Engineer: The target is an N-acetyltransferase from Anaerosacchariphilus polymeriproducens: MIETERLLLHPLTGHQFWFLIRKTDRVVVGSADFKDIPNAAQEVEIGYGLGKKFEHNGYMTEVVQAMCDWAIEQENVLHIIAETETDGFASQRILQRCGFVEEKCGDTIWWRK

The starting design is an 87-residue minibinder: MLSRELVVRGRRYRVELADIRPAPRASEDRPDLESFTLRIVDADGEVLFQHSPRGRGASQFLEDLLDSPGPLNAERVVESLAEGARR

How does it sit?

Analyst: Every structure and binding outcome here is a computed prediction, not a measurement. Binder strand 4 lays F49 against target G30, G49 and L50, while binder H51 hydrogen-bonds to target S31, D33 and the Y48 backbone. Binder F61, L65, L72, V77 and L81 cover a largely hydrophobic surface including target F17, F19, I21, V28 and V29. Salt bridges reach target D36, K52 and K53.

Engineer: In the binder's loops, L33 touches target D36, and P53 meets target F17 and D33. What do L33R and P53D do?

Analyst: The mutant ranks lower. R33 forms a salt bridge with target D36, but binder R30 loses its own. D53 sits near target D33, so repulsion may contribute.

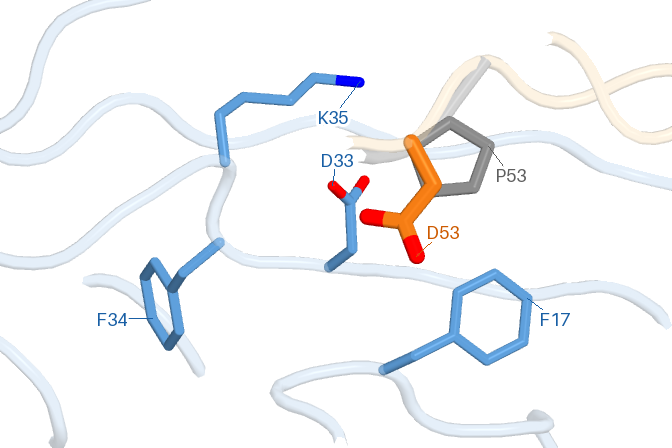
P53D near target F17 and D33, with the old side chain gray, the new one orange and target residues blue. Here and below, any dashes link polar atoms that lie close in one sampled model; the text goes by what most predictions agree on, which may be fewer bonds.

Engineer: What about F49L on strand 4 with F61L in helix 1, where F61 contacts target L12, H15 and F17?

Analyst: They are predicted to be harmless. L49 keeps target G49 and L50, and L61 keeps target H15. Smaller hydrophobic side chains apparently suffice.

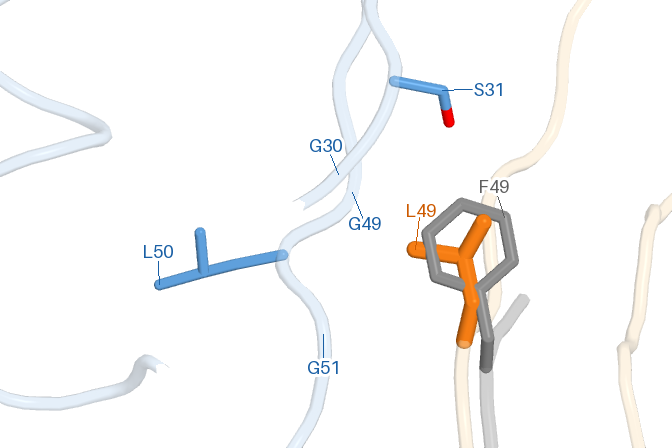
F49L beside target G30, G49 and L50.

Engineer: H51R replaces the hydrogen-bonding histidine, and L72M changes a loop residue against target H10, F19 and I21. How do they fare?

Analyst: They come out behind in the prediction. R51 keeps the bond to target Y48 but loses S31 and D33, perhaps being too long for that site. M72 now meets target I21 and V28.

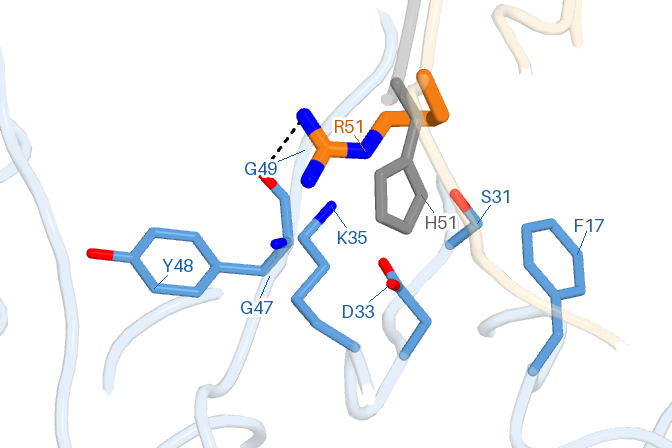
H51R among target S31, D33 and Y48.

Engineer: Loop residue S52 bonds through its backbone to target K35. What if S52D accompanies F61L?

Analyst: This mutant ranks far lower. That bond survives, but L61 loses target F17, and binder A26 leaves target D36 and I37. Since F61L is tolerated alongside F49L, suspicion falls on the aspartate, possibly because target D33 and D36 make this region acidic.

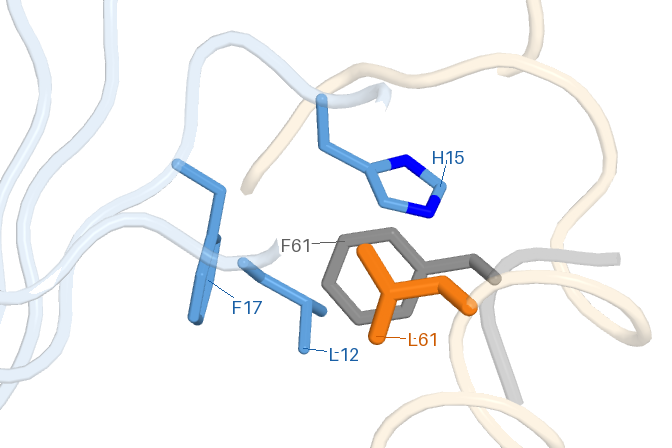
F61L beside target L12, H15 and F17.

Engineer: In the helices, L65 touches target F19, and L81 touches target V29 and F54. What happens with L65F and L81S?

Analyst: The mutant is predicted to bind much more weakly, in a different pose. F65 has no stable contact, and S81 only grazes target M1. Added bulk at 65 or a lost hydrophobic anchor at 81 could be responsible.

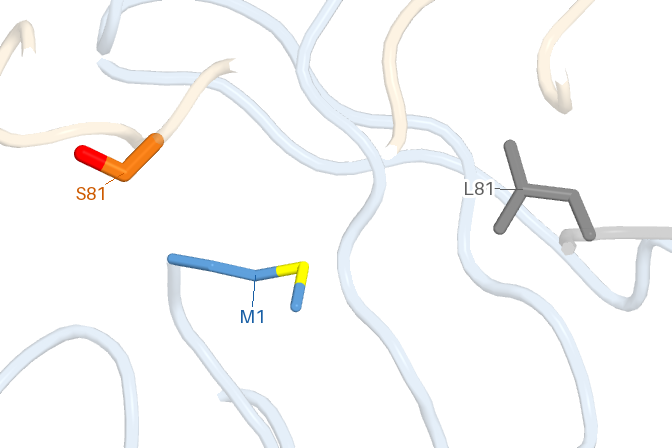
L81S near target M1, with the old binder laid onto the new pose.

Engineer: E83 in helix 2 forms a salt bridge with target K53, which binder G84 just brushes. And E83D with G84K?

Analyst: The ranking hardly moves. D83 still touches target K53 without the bridge, and K84 finds no lasting partner, so the bridge looks dispensable.

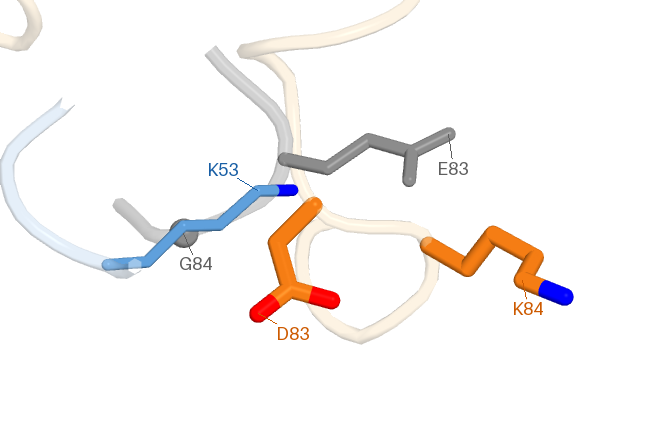
E83D and G84K near target K53.

Engineer: E46R reverses a loop charge paired with target K52, and L65V shortens the side chain on target F19. What follows?

Analyst: The mutant comes out level in the prediction. R46 loses the bridge, and V65 only skims target L12 and F19. New contacts elsewhere, including binder D64 with target L12, may compensate.

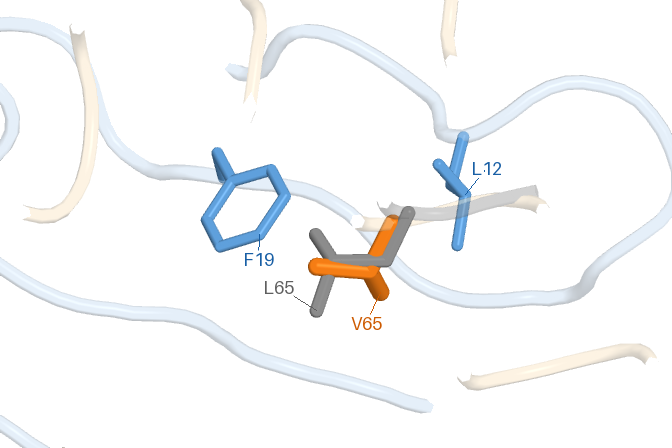
L65V near target L12 and F19.

Engineer: Loop residue R54 rests against target K35, and L81 against target V29 and F54. How about R54E with L81Q?

Analyst: They are predicted to be very harmful. The pose shifts, and although E54 stays on target K35, Q81 leaves its hydrophobic partners. As with serine, a polar residue probably suits that patch poorly, though the charge reversal may also matter.

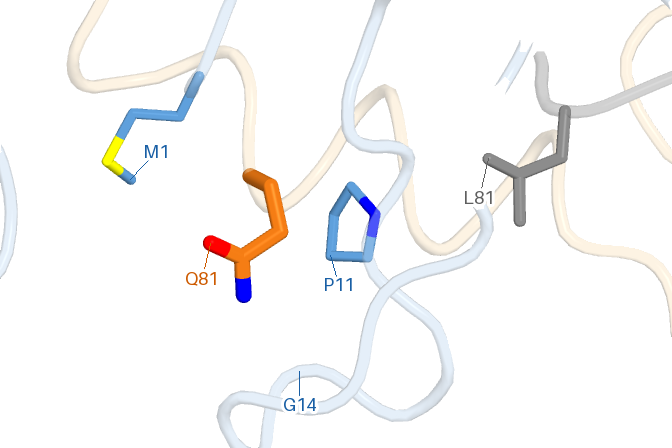
L81Q near target M1, P11 and G14, with the old binder laid onto the new pose.

Engineer: P24F changes a loop residue grazing target D36, and H51V replaces the partner of target S31, D33 and Y48. The result?

Analyst: It ranks far lower. No reliable pose emerges, so contacts cannot explain it, although valine's side chain could not supply histidine's hydrogen bonds.

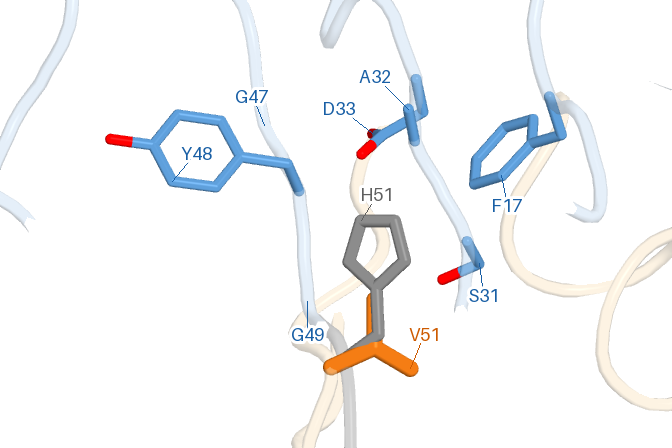
H51V with target S31, D33 and Y48.

Engineer: In the loops, S68 lightly touches target L12, and L72 lies on target H10, F19 and I21. What of S68A with L72V?

Analyst: This mutant ranks higher and becomes the parent sequence. Both positions keep their partners, and binder A26 adds packing against target D36. Such similar contacts leave the gain unexplained.

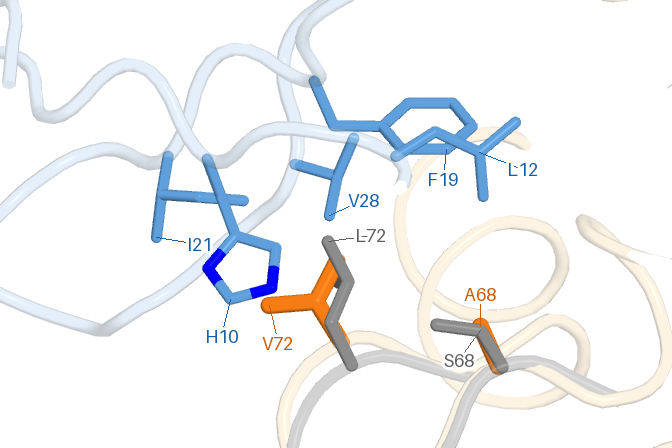
L72V and S68A with target H10, L12, F19 and I21.

Engineer: Q60 in helix 1 brushes target H15, and V77 in helix 2 contacts target F19. What do Q60E and V77P do?

Analyst: They come out far behind in the prediction. The pose changes, with E60 on target T13 and P77 lacking a steady partner. Proline may disrupt helix 2.

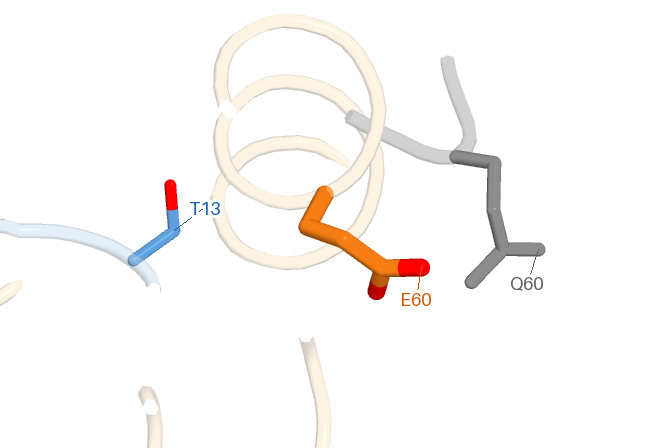
Q60E beside target T13, with the old binder laid onto the new pose.

Engineer: H51 packs broadly around its bonds to target S31, D33 and Y48, while R76 in helix 2 skims target R26 and V28. And H51N with R76H?

Analyst: The mutant is predicted to bind more tightly and is the new parent sequence. N51 keeps those hydrogen bonds with less packing, and H76 bonds to the backbone of target R26. A compact polar residue at 51, the added bond, or both may help.

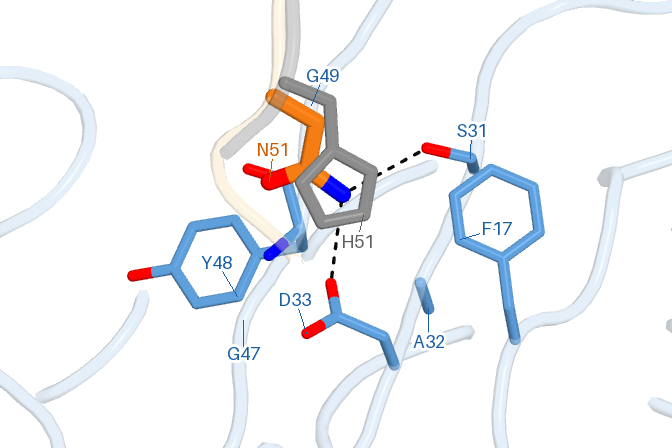
H51N among target S31, D33 and Y48.

Engineer: In the loops, R30 pairs with target D36 and touches I37, while P71 meets target H10 and I21. What about R30H and P71L?

Analyst: They are predicted to be harmless. H30 loses the salt bridge, while L71 adds contact with target R26. The effects may be small or may cancel.

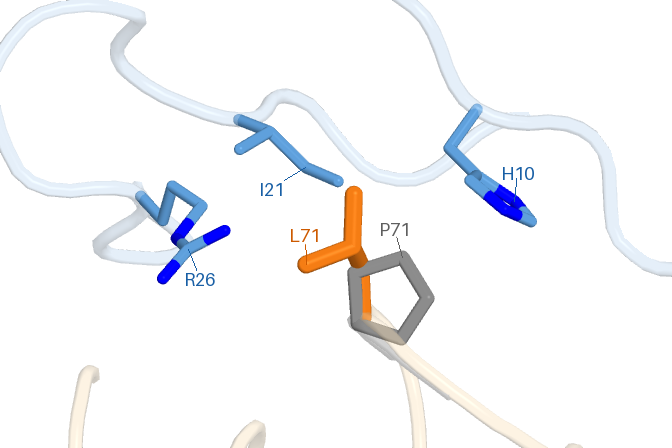
P71L beside target H10, I21 and R26.

Engineer: N51H restores histidine against target S31, D33 and Y48, and A82P changes a helix 2 residue grazing target K53. How does that go?

Analyst: It ranks far lower. H51 regains its broad packing, but binder E46 and P71 lose contacts. Histidine serves in earlier parent sequences, so a proline distorting the helix is the likelier main cause.

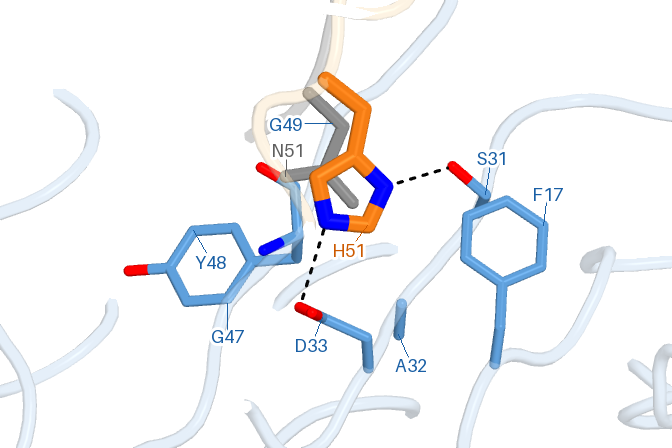
N51H among target F17, S31, D33 and Y48.

Engineer: R54 touches target K35 and now pairs with target E45. S80 in helix 2 lies against target V27 and V28, bonding to the V28 backbone. What of R54H with S80L?

Analyst: Predicted binding is much weaker. H54 trades the salt bridge for a bond to the target K35 backbone, and L80 touches target V28 without a hydrogen bond. Either loss could matter.

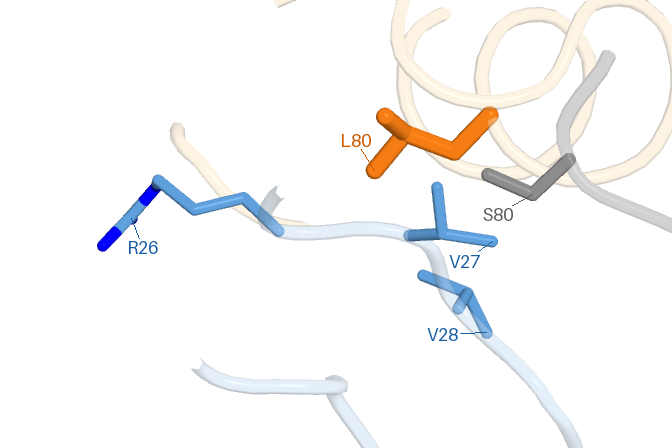
S80L beside target V27 and V28.

Engineer: R30 meets target D36 and I37, and V72 covers target H10, F19 and I21. How do R30K and V72N compare?

Analyst: They rank about even with the parent sequence. K30 keeps only target I37, and N72 only target I21. Binder R25 takes over the bridge to target D36, perhaps offsetting the losses.

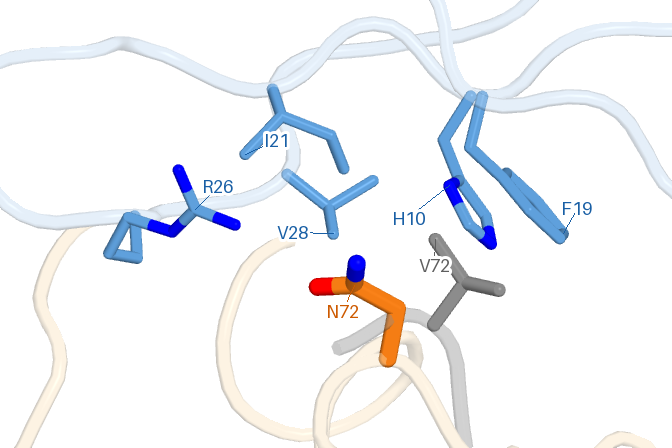
V72N near target H10, F19 and I21.

Engineer: Binder loop residues R25 and D29 have no stable target contact. What happens with R25S and D29E?

Analyst: The mutant comes out ahead in the prediction and becomes the parent sequence. S25 grazes target D36, E29 stays unengaged, and binder R56 replaces R30 in the bridge to target D36. The benefit may be indirect, through loop rearrangement.

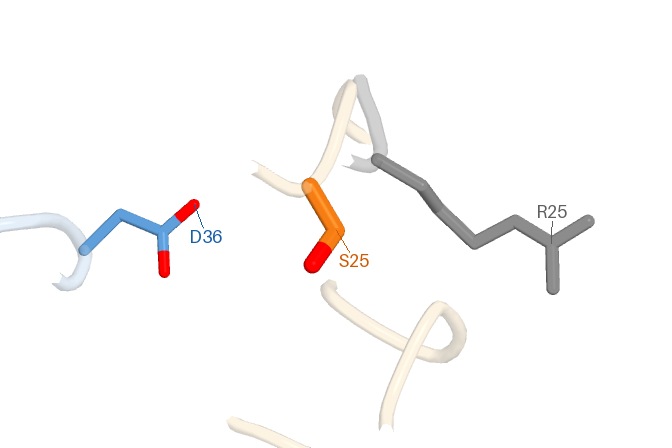
R25S near target D36.

Engineer: P53 sits against target F17 and D33, and A68 brushes target L12. And P53A with A68T?

Analyst: These mutations are predicted to be very harmful. A53 loses target D33, T68 still just brushes target L12, and binder A26 and L33 lose target D36. Proline's rigidity may organize the loops, though threonine could share the blame.

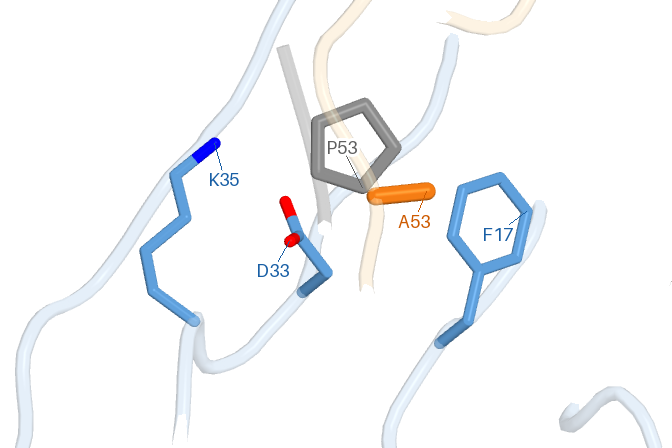
P53A beside target F17 and D33.

Engineer: E46 now only skims target K52, while S80 still bonds to the target V28 backbone. What do E46K and S80E do?

Analyst: The mutant ranks far lower. K46 has no steady partner, E80 keeps only target V27, and binder L48 loses its backbone bond to target K52. With E46R tolerated earlier, the likelier problem is that glutamate, like leucine, cannot replace a small hydrogen-bonding serine.

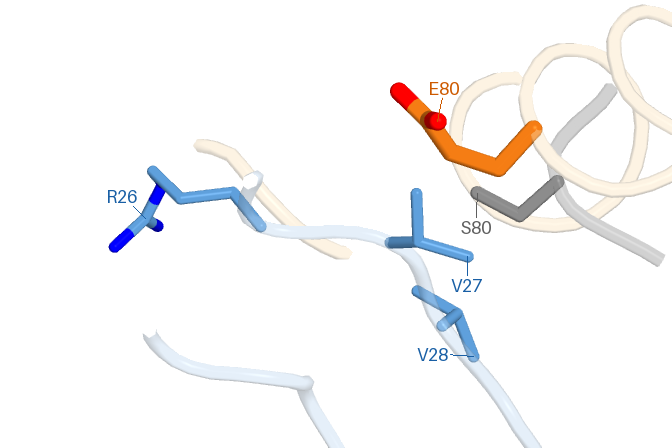
S80E beside target V27 and V28.

Engineer: Which design is best overall?

Analyst: The one carrying R25S, D29E, H51N, S68A, L72V and R76H ranks far higher than the start, with a confidently predicted interface: MLSRELVVRGRRYRVELADIRPAPSASEERPDLESFTLRIVDADGEVLFQNSPRGRGASQFLEDLLDAPGPVNAEHVVESLAEGARR

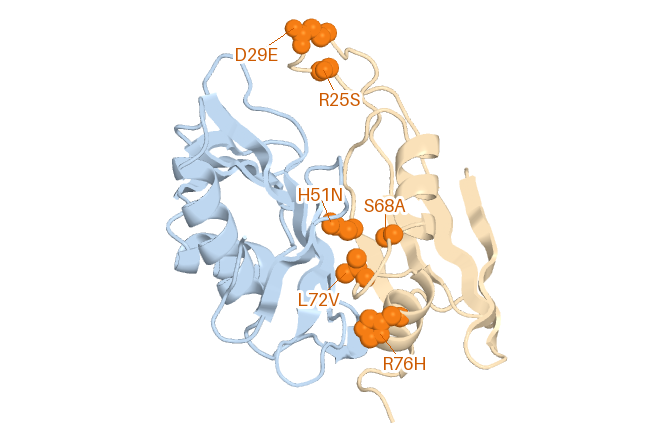
The final complex, with the target pale blue, the binder pale orange and side chains that differ from the start as orange spheres.

Engineer: What does this target want from a binder?

Analyst: The mutations come in pairs, so individual preferences are inferences. The predictions favor a compact hydrogen-bonding residue at binder position 51, asparagine or histidine, facing target S31, D33 and Y48. They also favor proline at 53 against target F17 and D33, serine at 80 for the target V28 backbone, and possibly histidine at 76 for the target R26 backbone.

Hydrophobic side chains carry much of the rest, particularly V77 on target F19 and V28, and L81 on target V29 and F54. Binder positions 49, 61 and 65 accept smaller hydrophobic residues, and 72 even tolerates asparagine. The salt bridges from binder 30, 46 and 83 appear optional or replaceable.

The predictions disfavor proline in helix 2, polar residues at 81, larger ones at 80, arginine or valine at 51, and acidic residues at binder 52 to 54, near the target's own acidic side chains.